User: The target is Phosphoprotein 3 (GPP34) from Propionibacterium.

Target sequence: MEHTVDLAGEYLLLVLDDHKGGFRQDLTTIDYTVAAAELVDLVGMGALEFTGTGENRTFVPGEKAPQDPLLAELAELAAGRSYDEAITALSGGVSVGDDKPRSLRSLELERLVNAGILRAQHGKLLGLIPRTRYPQADPTVELELRARLSGALVGTTDLDDRSRALIALLYAAHALGKAFPDLDQKRIWRRGKEIANESWEDDGLALALAQYATYMATLSAASLGR

Starting nanobody, numbered sequentially: QVQLVESGGALVQPGGSLRLSCAASGFSVSSYSMRWYRQAPGKEREWVAGIVYIDGITSYEDSVEGRFTISRDDARNTVYLQMNSLKPEDTAVYYCTKLSRRGIFSPYETYWGQGTQVTVSS

In silico complex, binder last:
């Protein structure tokens, strides 16, 4: 049994350009969204919980330790931190074991390559600058994701909590249109907003997603206010 | 208990055909995306074909597209790989795989069968 694709991996598959393996979204937003997806997974699996209220709210370890070594390191790194501190820590580079720090995006892409889902193609831009592309080796996971999320976005299927969380992340990151360029853009933005704003039975998941939406809205306002 | 049993592998001549079967137990093949992988001697496992459970969309590795067909029979809980126009480079152990998660917020996991040997030689 191999652990192949977590929520961050699913997000990456949706924002990779299938043809050449480049990205459909800027790398800064991708790094924040990968970090947010890891925190949602950790909360959703019971590895992290929130404690405290308002400005004193922080992550603490939950009852379930992750078996996945990367997820275990991320849970440890996030524990004791506020949401904003955790996002900053996770997006700033992560060490697994004694290895030098690497971006979560790079670690997740490597996991997808090791699982045989993506292929790494090393090359150089303009003959000088190293660049790695990630075309698909096994497209089954992405095809399943697109079928599941497309059905939810056009209103034909029920949502599970994981699909709903992924759509909420895509909405907060302004990535729905980039991930689903062939769907009616007005319709999927409206539906994504509805899904992102629906109440959650799981208070931890609701809070993790709401704080990411606030985080991204704050970043967008700062950019526009220049 | 999840179990995947591949069968139908044989020795065939180039240009021949085989149908591989993957009998599943412990889960319904209609509820999980299923894949065929293969491993030639001294090489890594490589993806061959997949079927998405939600919409039945199939996909194929470039070298087998047009020659191989993945399908499933929900009543027999079995996945098939019909292989036509077989070539020596198709020689490998073929594995059926299940793509699943333990819980809704767990990583995807791949479950492997035992494999069935396909040999294409003159």
């Amino acid at each position: 049994m191999e652990h192949t694709v977590d929520l961050a991996g699913e997000y990456l598959l949706l924002v990779l350009d299938d043809h050449k393996g480049g990205f459909r979204q800027d790398l800064t937003t991708i790094d924040y969204t990968v970090a947010a997806a890891e925190l949602v997974d950790l909360v959703g699996m019971g590895a992290l919980e929130f404690t405290g209220t308002g400005e004193n709210r922080t992550f603490v370890p939950g009852e379930k330790a992750p078996q996945d070594p990367l997820l275990a390191e991320l849970a440890e790194l996030a524990a004791g931190r506020s949401y904003d501190e955790a996002i900053t820590a996770l997006s700033g580079g992560v060490s697994v074991g004694d290895d030098k720090p690497r971006s979560l995006r790079s670690l997740e892409l490597e996991r997808l390559v090791n699982a045989g889902i993506l292929r790494a193609q090393h090359g150089k831009l303009l003959g000088l600058i190293p660049r790695t592309r990630y075309p698909q080796a096994d497209p089954t996971v992405e095809l399943e994701l697109r079928a599941r999320l497309s059905g939810a976005l056009v209103g034909t299927t029920d949502l599970d909590d994981r699909s709903r969380a992924l759509i909420a992340l895509l909405y907060a990151a302004h990535a729905l249109g980039k991930a689903f360029p062939d769907l009616d853009q007005k319709r999927i933005w409206r539906r994504g907003k509805e899904i992102a704003n629906e109440s959650w039975e799981d208070d931890g998941l609701a809070l993790a997603l709401a704080q990411y939406a606030t985080y991204m809205a704050t970043l967008s306002a700062a950019s526009l206010g220049r | 208990q999840v179990q995947l049993v591949e069968s139908g592998g044989a020795l065939v001549q180039p240009g021949g055909s085989l149908r591989l079967s993957c009998a599943a137990s412990g889960f319904s093949v209609s509820s999980y995306s299923m894949r065929w992988y293969r491993q030639a001697p001294g090489k890594e496992r490589e993806w061959v074909a997949g079927i998405v459970y939600i919409d039945g969309i199939t996909s194929y590795e470039d070298s087998v597209e047009g020659r191989f067909t993945i399908s499933r029979d929900d009543a027999r809980n079995t996945v098939y790989l019909q292989m036509n126009s077989l070539k020596p480079e198709d020689t490998a152990v073929y594995y059926c795989t299940k793509l699943s998660r333990r819980g809704i917020f767990s990583p995807y996991e791949t479950y492997w069968g035992q494999g069935t040997q396909v040999t294409v030689s003159s």

Advisor: All structures and binding outcomes here are computed predictions, not measurements.

User: The first design is E109Y, in the nanobody's CDR3, where E109 rests against target M1. What does it do to binding?

Advisor: Predicted binding becomes much stronger, so this design becomes the template. Y109 lies against target E2, and hydrogen bonds appear from binder W47 to target T140 and from the binder's S106 backbone to target R162. Removing a negative charge near the acidic N-terminus may help.

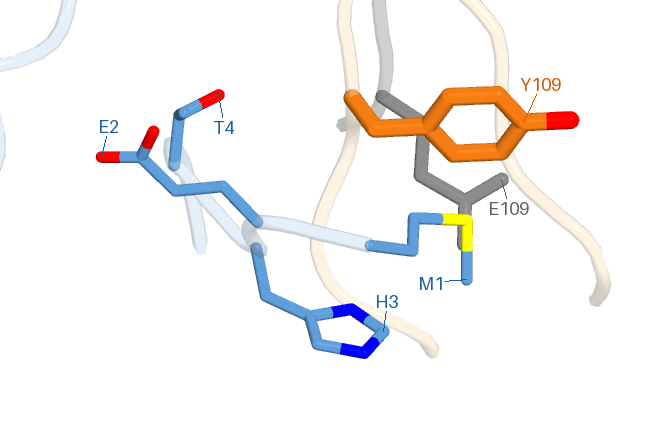
E109Y beside target M1 to T4, with the old side chain gray, the new one orange and target residues blue. The close-ups each come from a single predicted structure, whose polar contacts are dashed; a bond that most other predictions lack is treated as absent in the text.

User: Binder Y108 pairs backbones with target V5 and touches V5 and R162. Does Y108G bind less or more avidly than the template?

Advisor: Far less avidly, by prediction. G108 makes a backbone hydrogen bond to target T4, but its binder neighbours F105, S106 and P107 lose contacts. Glycine probably leaves a gap and loosens the loop.

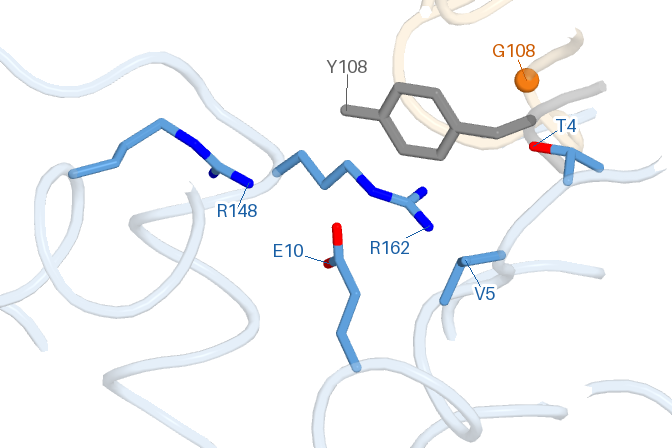
Y108G with target T4, V5, E10, R148 and R162.

User: In CDR1, R35 forms a salt bridge with target D138 and touches T140. Say whether R35H raises binding.

Advisor: It doesn't; predicted binding falls sharply. H35 still touches target T140, but the pose shifts, the bridge disappears and binder W47 lets go of target D138. Histidine, shorter and mostly neutral, seems unable to replace arginine's reach and charge.

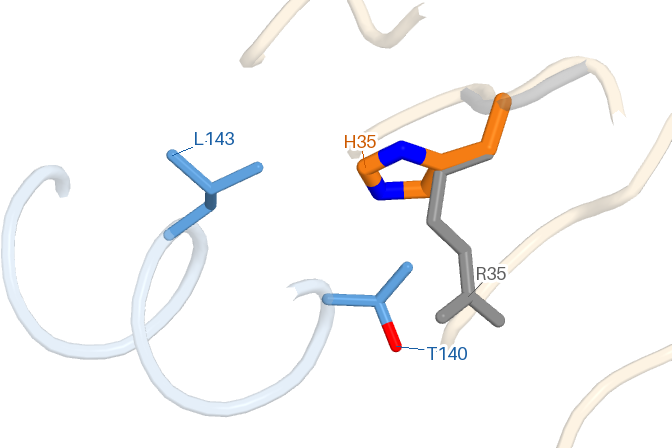
R35H near target T140 and L143, with the old binder laid onto the new pose.

User: What follows from Y108R, replacing the tyrosine that lies against target V5 and R162?

Advisor: Binding is predicted to become much weaker. No reliable pose emerges, so there are no new contacts to interpret. Taken with glycine, this suggests that the site prefers an aromatic ring.

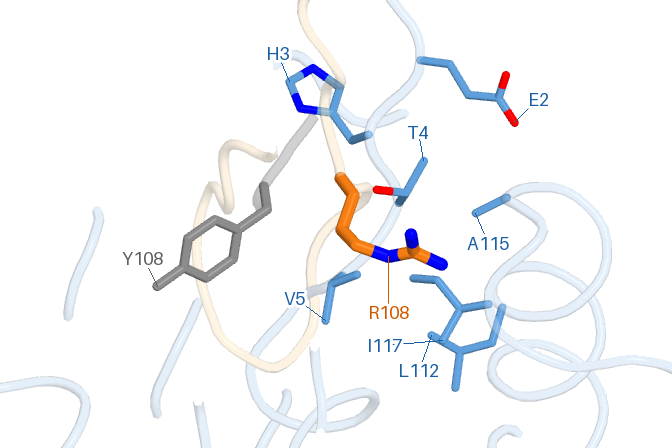
Y108R laid onto the template's pose, near target E2 to V5, L112, A115 and I117.

User: G50, in CDR2, only grazes target T140. Is G50N a less or more avid binder?

Advisor: Much less avid, as modelled. N50 hydrogen-bonds to target T140, but binder W47 loses its hydrogen bonds to target D138 and T140. The added side chain probably crowds a closely fitted patch.

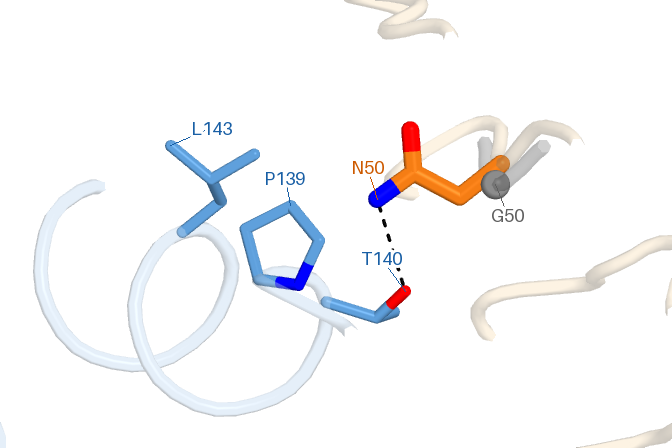
G50N with target P139, T140 and L143.

User: Binder I104 touches target D160, D161 and R162, while binder T110 has no steady partner. Do I104P and T110V together raise binding?

Advisor: They don't; they greatly lower predicted binding. P104 keeps a backbone hydrogen bond to target R162 but loses the packing, and binder P107 leaves target D6 and L71. Either mutation could be distorting CDR3.

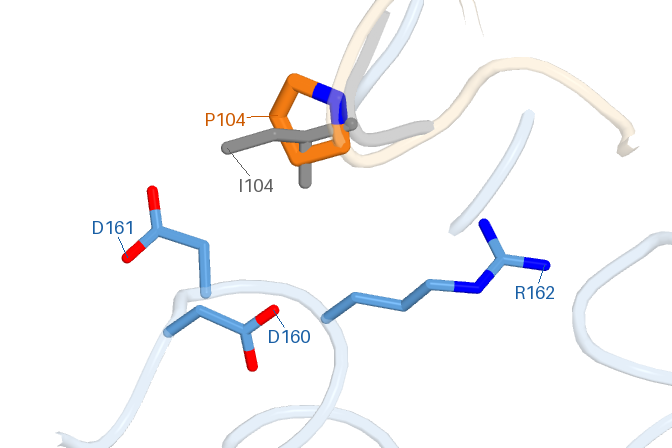
I104P with target D160, D161 and R162.

User: Binder R102 has no lasting contact, and F105 sits against target G44, M45, D161, R162, A165 and L205. What consequence does R102D with F105W have?

Advisor: Predicted binding becomes stronger, and both mutations join the template. W105 adds target V40 and D41 while losing A165. D102 has no steady partner, but binder R101 gains a salt bridge with target E10. Either the larger ring or the charge reversal could be responsible.

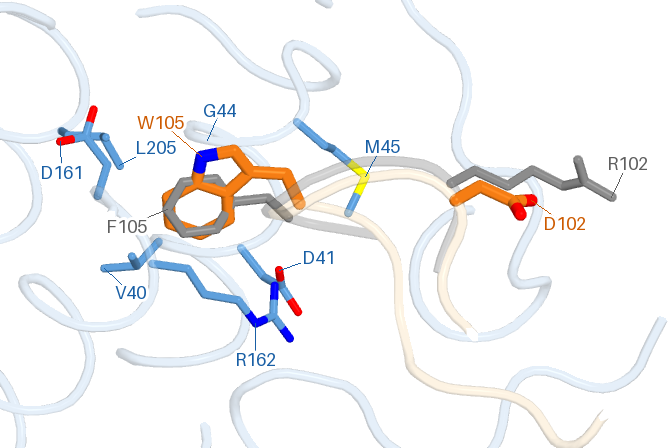
F105W and R102D, with target V40, D41, G44, M45, R162 and L205.

User: W105 occupies that pocket around target M45 and L205. Does the reversal W105F bind less or more avidly?

Advisor: About equally, by prediction, so the template keeps W105. F105 reaches the same target residues plus A165. Either ring appears sufficient, which points to R102D for the previous gain, perhaps through less positive charge near the target's arginines.

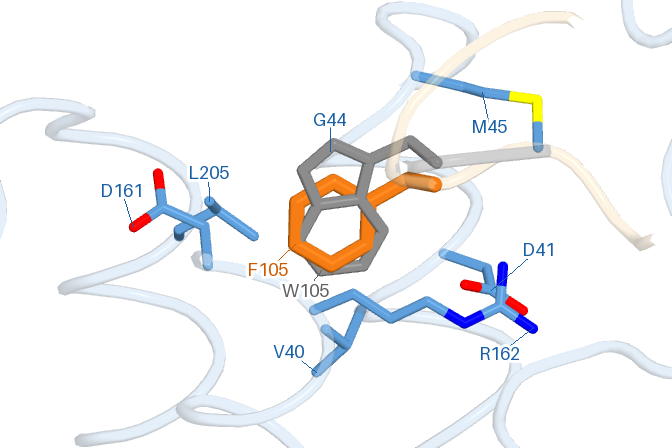
W105F with target V40, D41, G44, M45, R162 and L205.

User: Binder I104 now touches target D160, and its backbone bonds to R162. Say whether I104L raises binding.

Advisor: It doesn't; predicted binding is flat. L104 lies against target D160 and R162 without that hydrogen bond, apparently an even trade between similar side chains.

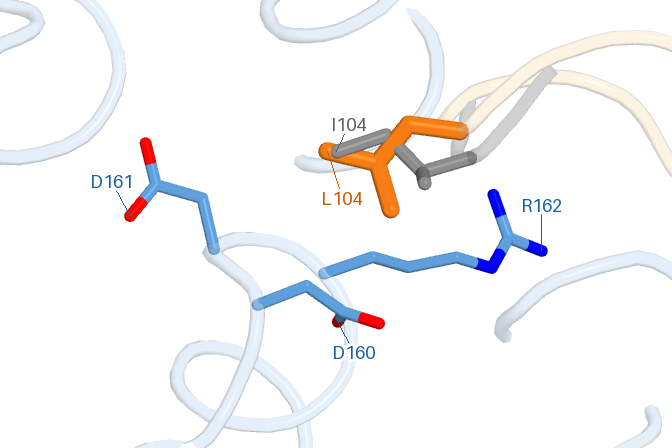
I104L with target D160, D161 and R162.

User: Binder P107 meets target H3 and D6. How does P107L affect binding?

Advisor: Predicted binding is essentially unchanged. L107 additionally reaches target V5 and D68, while binder Y108 loses target E10, so the changes may cancel.

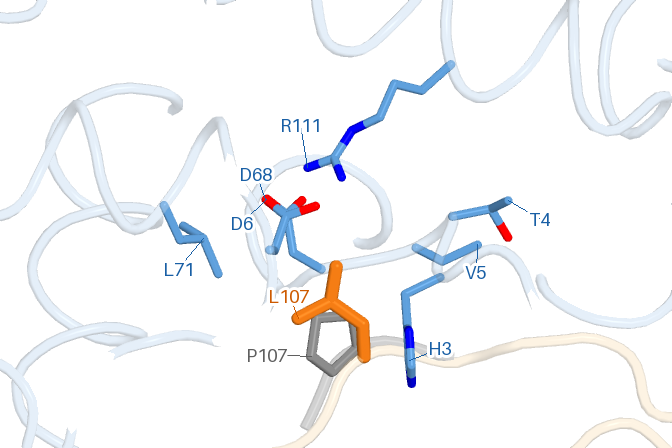
P107L with target H3, V5, D6 and D68.

User: Binder I104 sits by target D160, and W105 fills the pocket. With I104W and W105S, is binding less or more avid?

Advisor: Less avid, as computed. W104 takes over the pocket, S105 has no steady contact, and binder Y108 loses its backbone pairing with target V5. Filling the pocket from the adjacent position probably pulls the loop out of register.

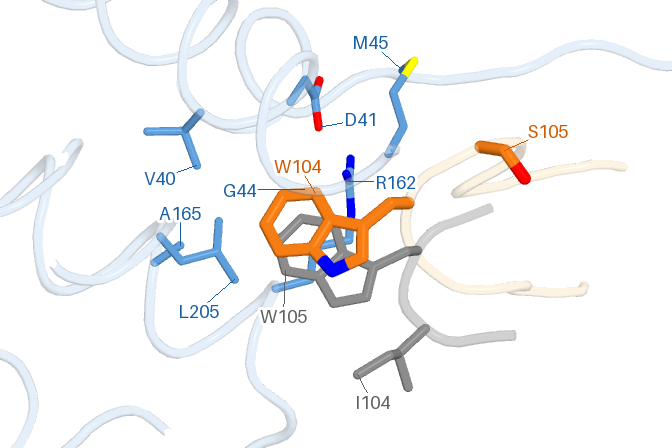
I104W and W105S near target V40, M45, R162 and L205, with the old binder laid onto the new pose.

User: Binder R35 bridges to target D138, and binder S59 just brushes target P139 and L143. Does R35Y with S59V raise binding?

Advisor: It doesn't; it lowers predicted binding. Y35 hydrogen-bonds to target E144 and the T140 backbone, and V59 touches target L143. However, target D138 loses its salt bridge and its hydrogen bond with binder W47. That echoes R35H, though S59V may contribute.

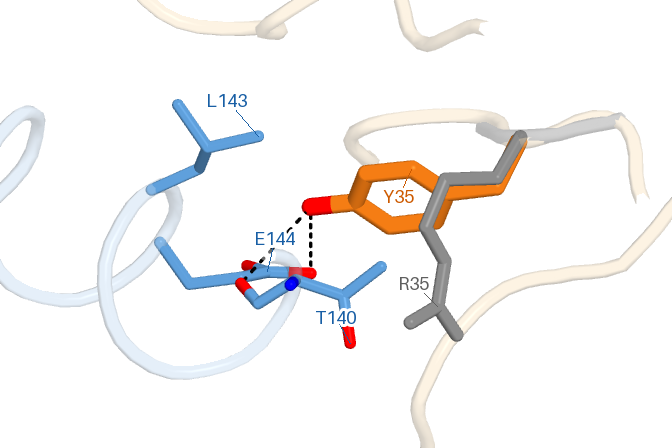
R35Y near target T140, L143 and E144, with the old binder laid onto the new pose.

User: Y53, in CDR2, leans on target E144. What is the effect of Y53K?

Advisor: Binding is expected to weaken. K53 still touches target E144 but forms no salt bridge, and binder Y108 loses target E10. A flat ring may cover this helix better than a flexible lysine, despite the attractive charge.

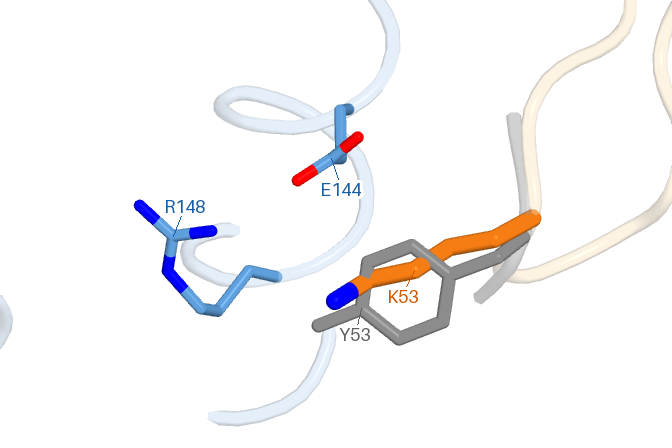
Y53K with target E144 and R148.

User: S28, in CDR1, makes no steady contact. Does S28T bind less or more avidly?

Advisor: About equally, in the prediction. T28 also stays clear of the target, which probably explains why.

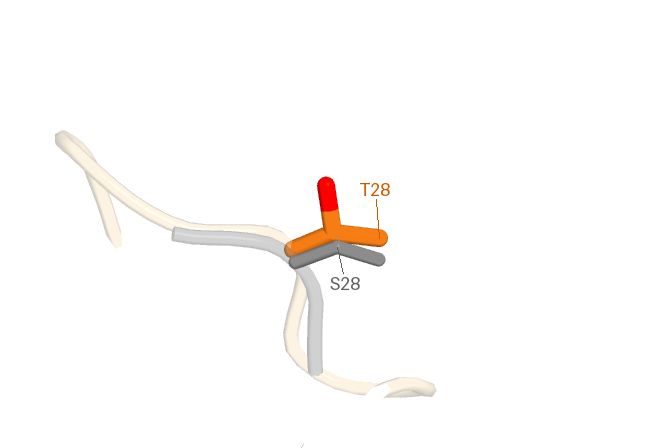
S28T, with no target residue close enough to draw.

User: Say whether I104D raises binding, replacing the isoleucine beside target D160 and R162.

Advisor: It doesn't; computed binding stays level. D104 has no stable partner, and binder R101 loses its bridge to target E10. New hydrogen bonds from binder W105 to target D41 and from binder S106 to target R162 may compensate.

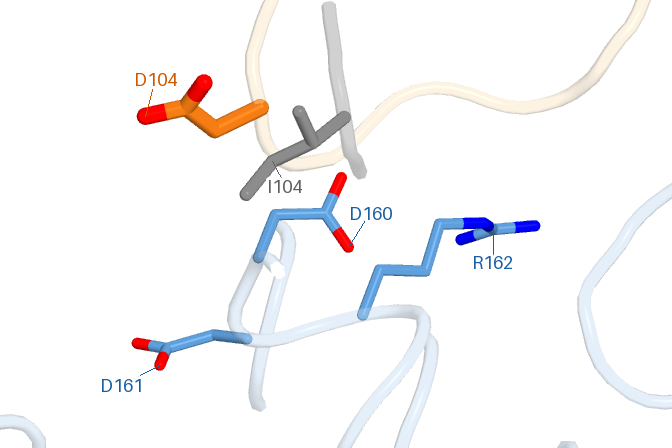
I104D with target D160, D161 and R162.

User: In the template, I104 touches target D160 and Y109 touches target M1. What do I104P and Y109E do together?

Advisor: Predicted binding hardly changes. P104 skims target R162, E109 meets target T4, and binder W105 hydrogen-bonds to the target's D41 backbone. The contacts don't explain why undoing E109Y costs so little here; its benefit may depend on the surrounding loop. Proline at 104 is also tolerated in this setting.

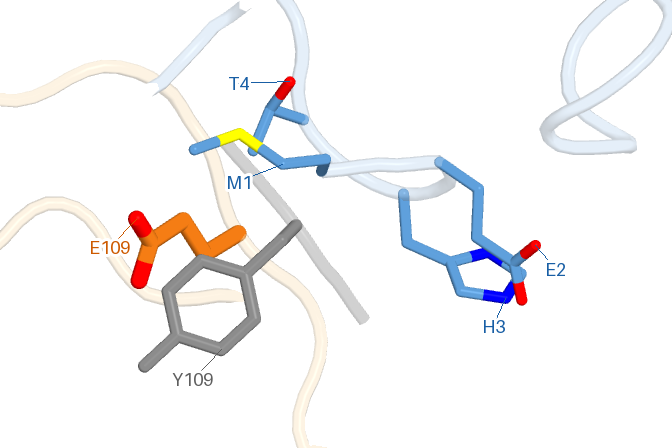
Y109E with target M1 to T4.

User: D55, in CDR2, lightly brushes target A147. Is D55G less or more avid than the template?

Advisor: About equally avid, as modelled, so the template stands. G55 has no steady contact, and the aspartate probably contributes little.

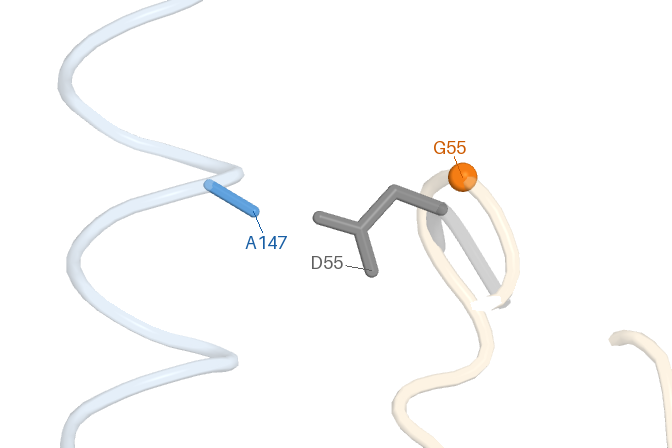
D55G with target A147.

User: Which design ranks best overall?

Advisor: The one carrying E109Y, R102D and F105W. It is predicted to bind far better than the start, with a confidently modelled interface.

Its sequence: QVQLVESGGALVQPGGSLRLSCAASGFSVSSYSMRWYRQAPGKEREWVAGIVYIDGITSYEDSVEGRFTISRDDARNTVYLQMNSLKPEDTAVYYCTKLSRDGIWSPYYTYWGQGTQVTVSS

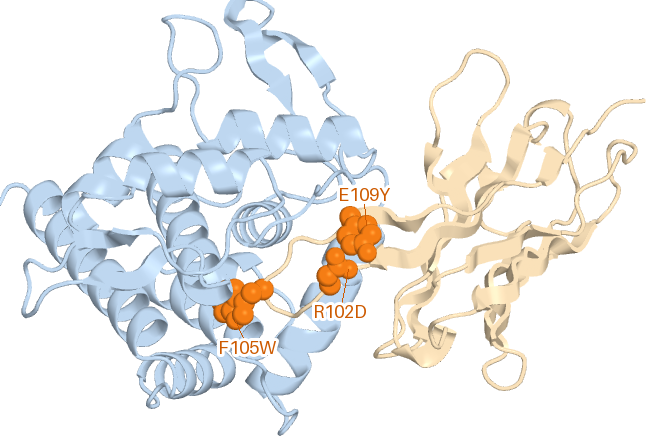
The whole complex, target pale blue and binder pale orange, with D102, W105 and Y109 as orange spheres.

User: What does this target want from a binder?

Advisor: The predictions favor aromatic anchors in CDR3: tryptophan or phenylalanine at 105, in the pocket around target G44, M45 and L205, and tyrosine at 108, pairing backbones with the target's N-terminal stretch. They also favor binder R35, which joins Y37 and W47 around target D138, glycine at 50 to leave room, and tyrosine at 53 against target E144. Binder D102 and Y109 appear helpful, the first indirectly and the second depending on context.

Binder positions 28, 55 and 107 tolerate the mutations tried, and 104 accepts leucine or aspartate. The predictions argue against giving up the salt bridge to target D138, crowding binder position 50, removing the rings at 53 or 108, combining I104P with T110V, or moving the pocket's aromatic from 105 to 104.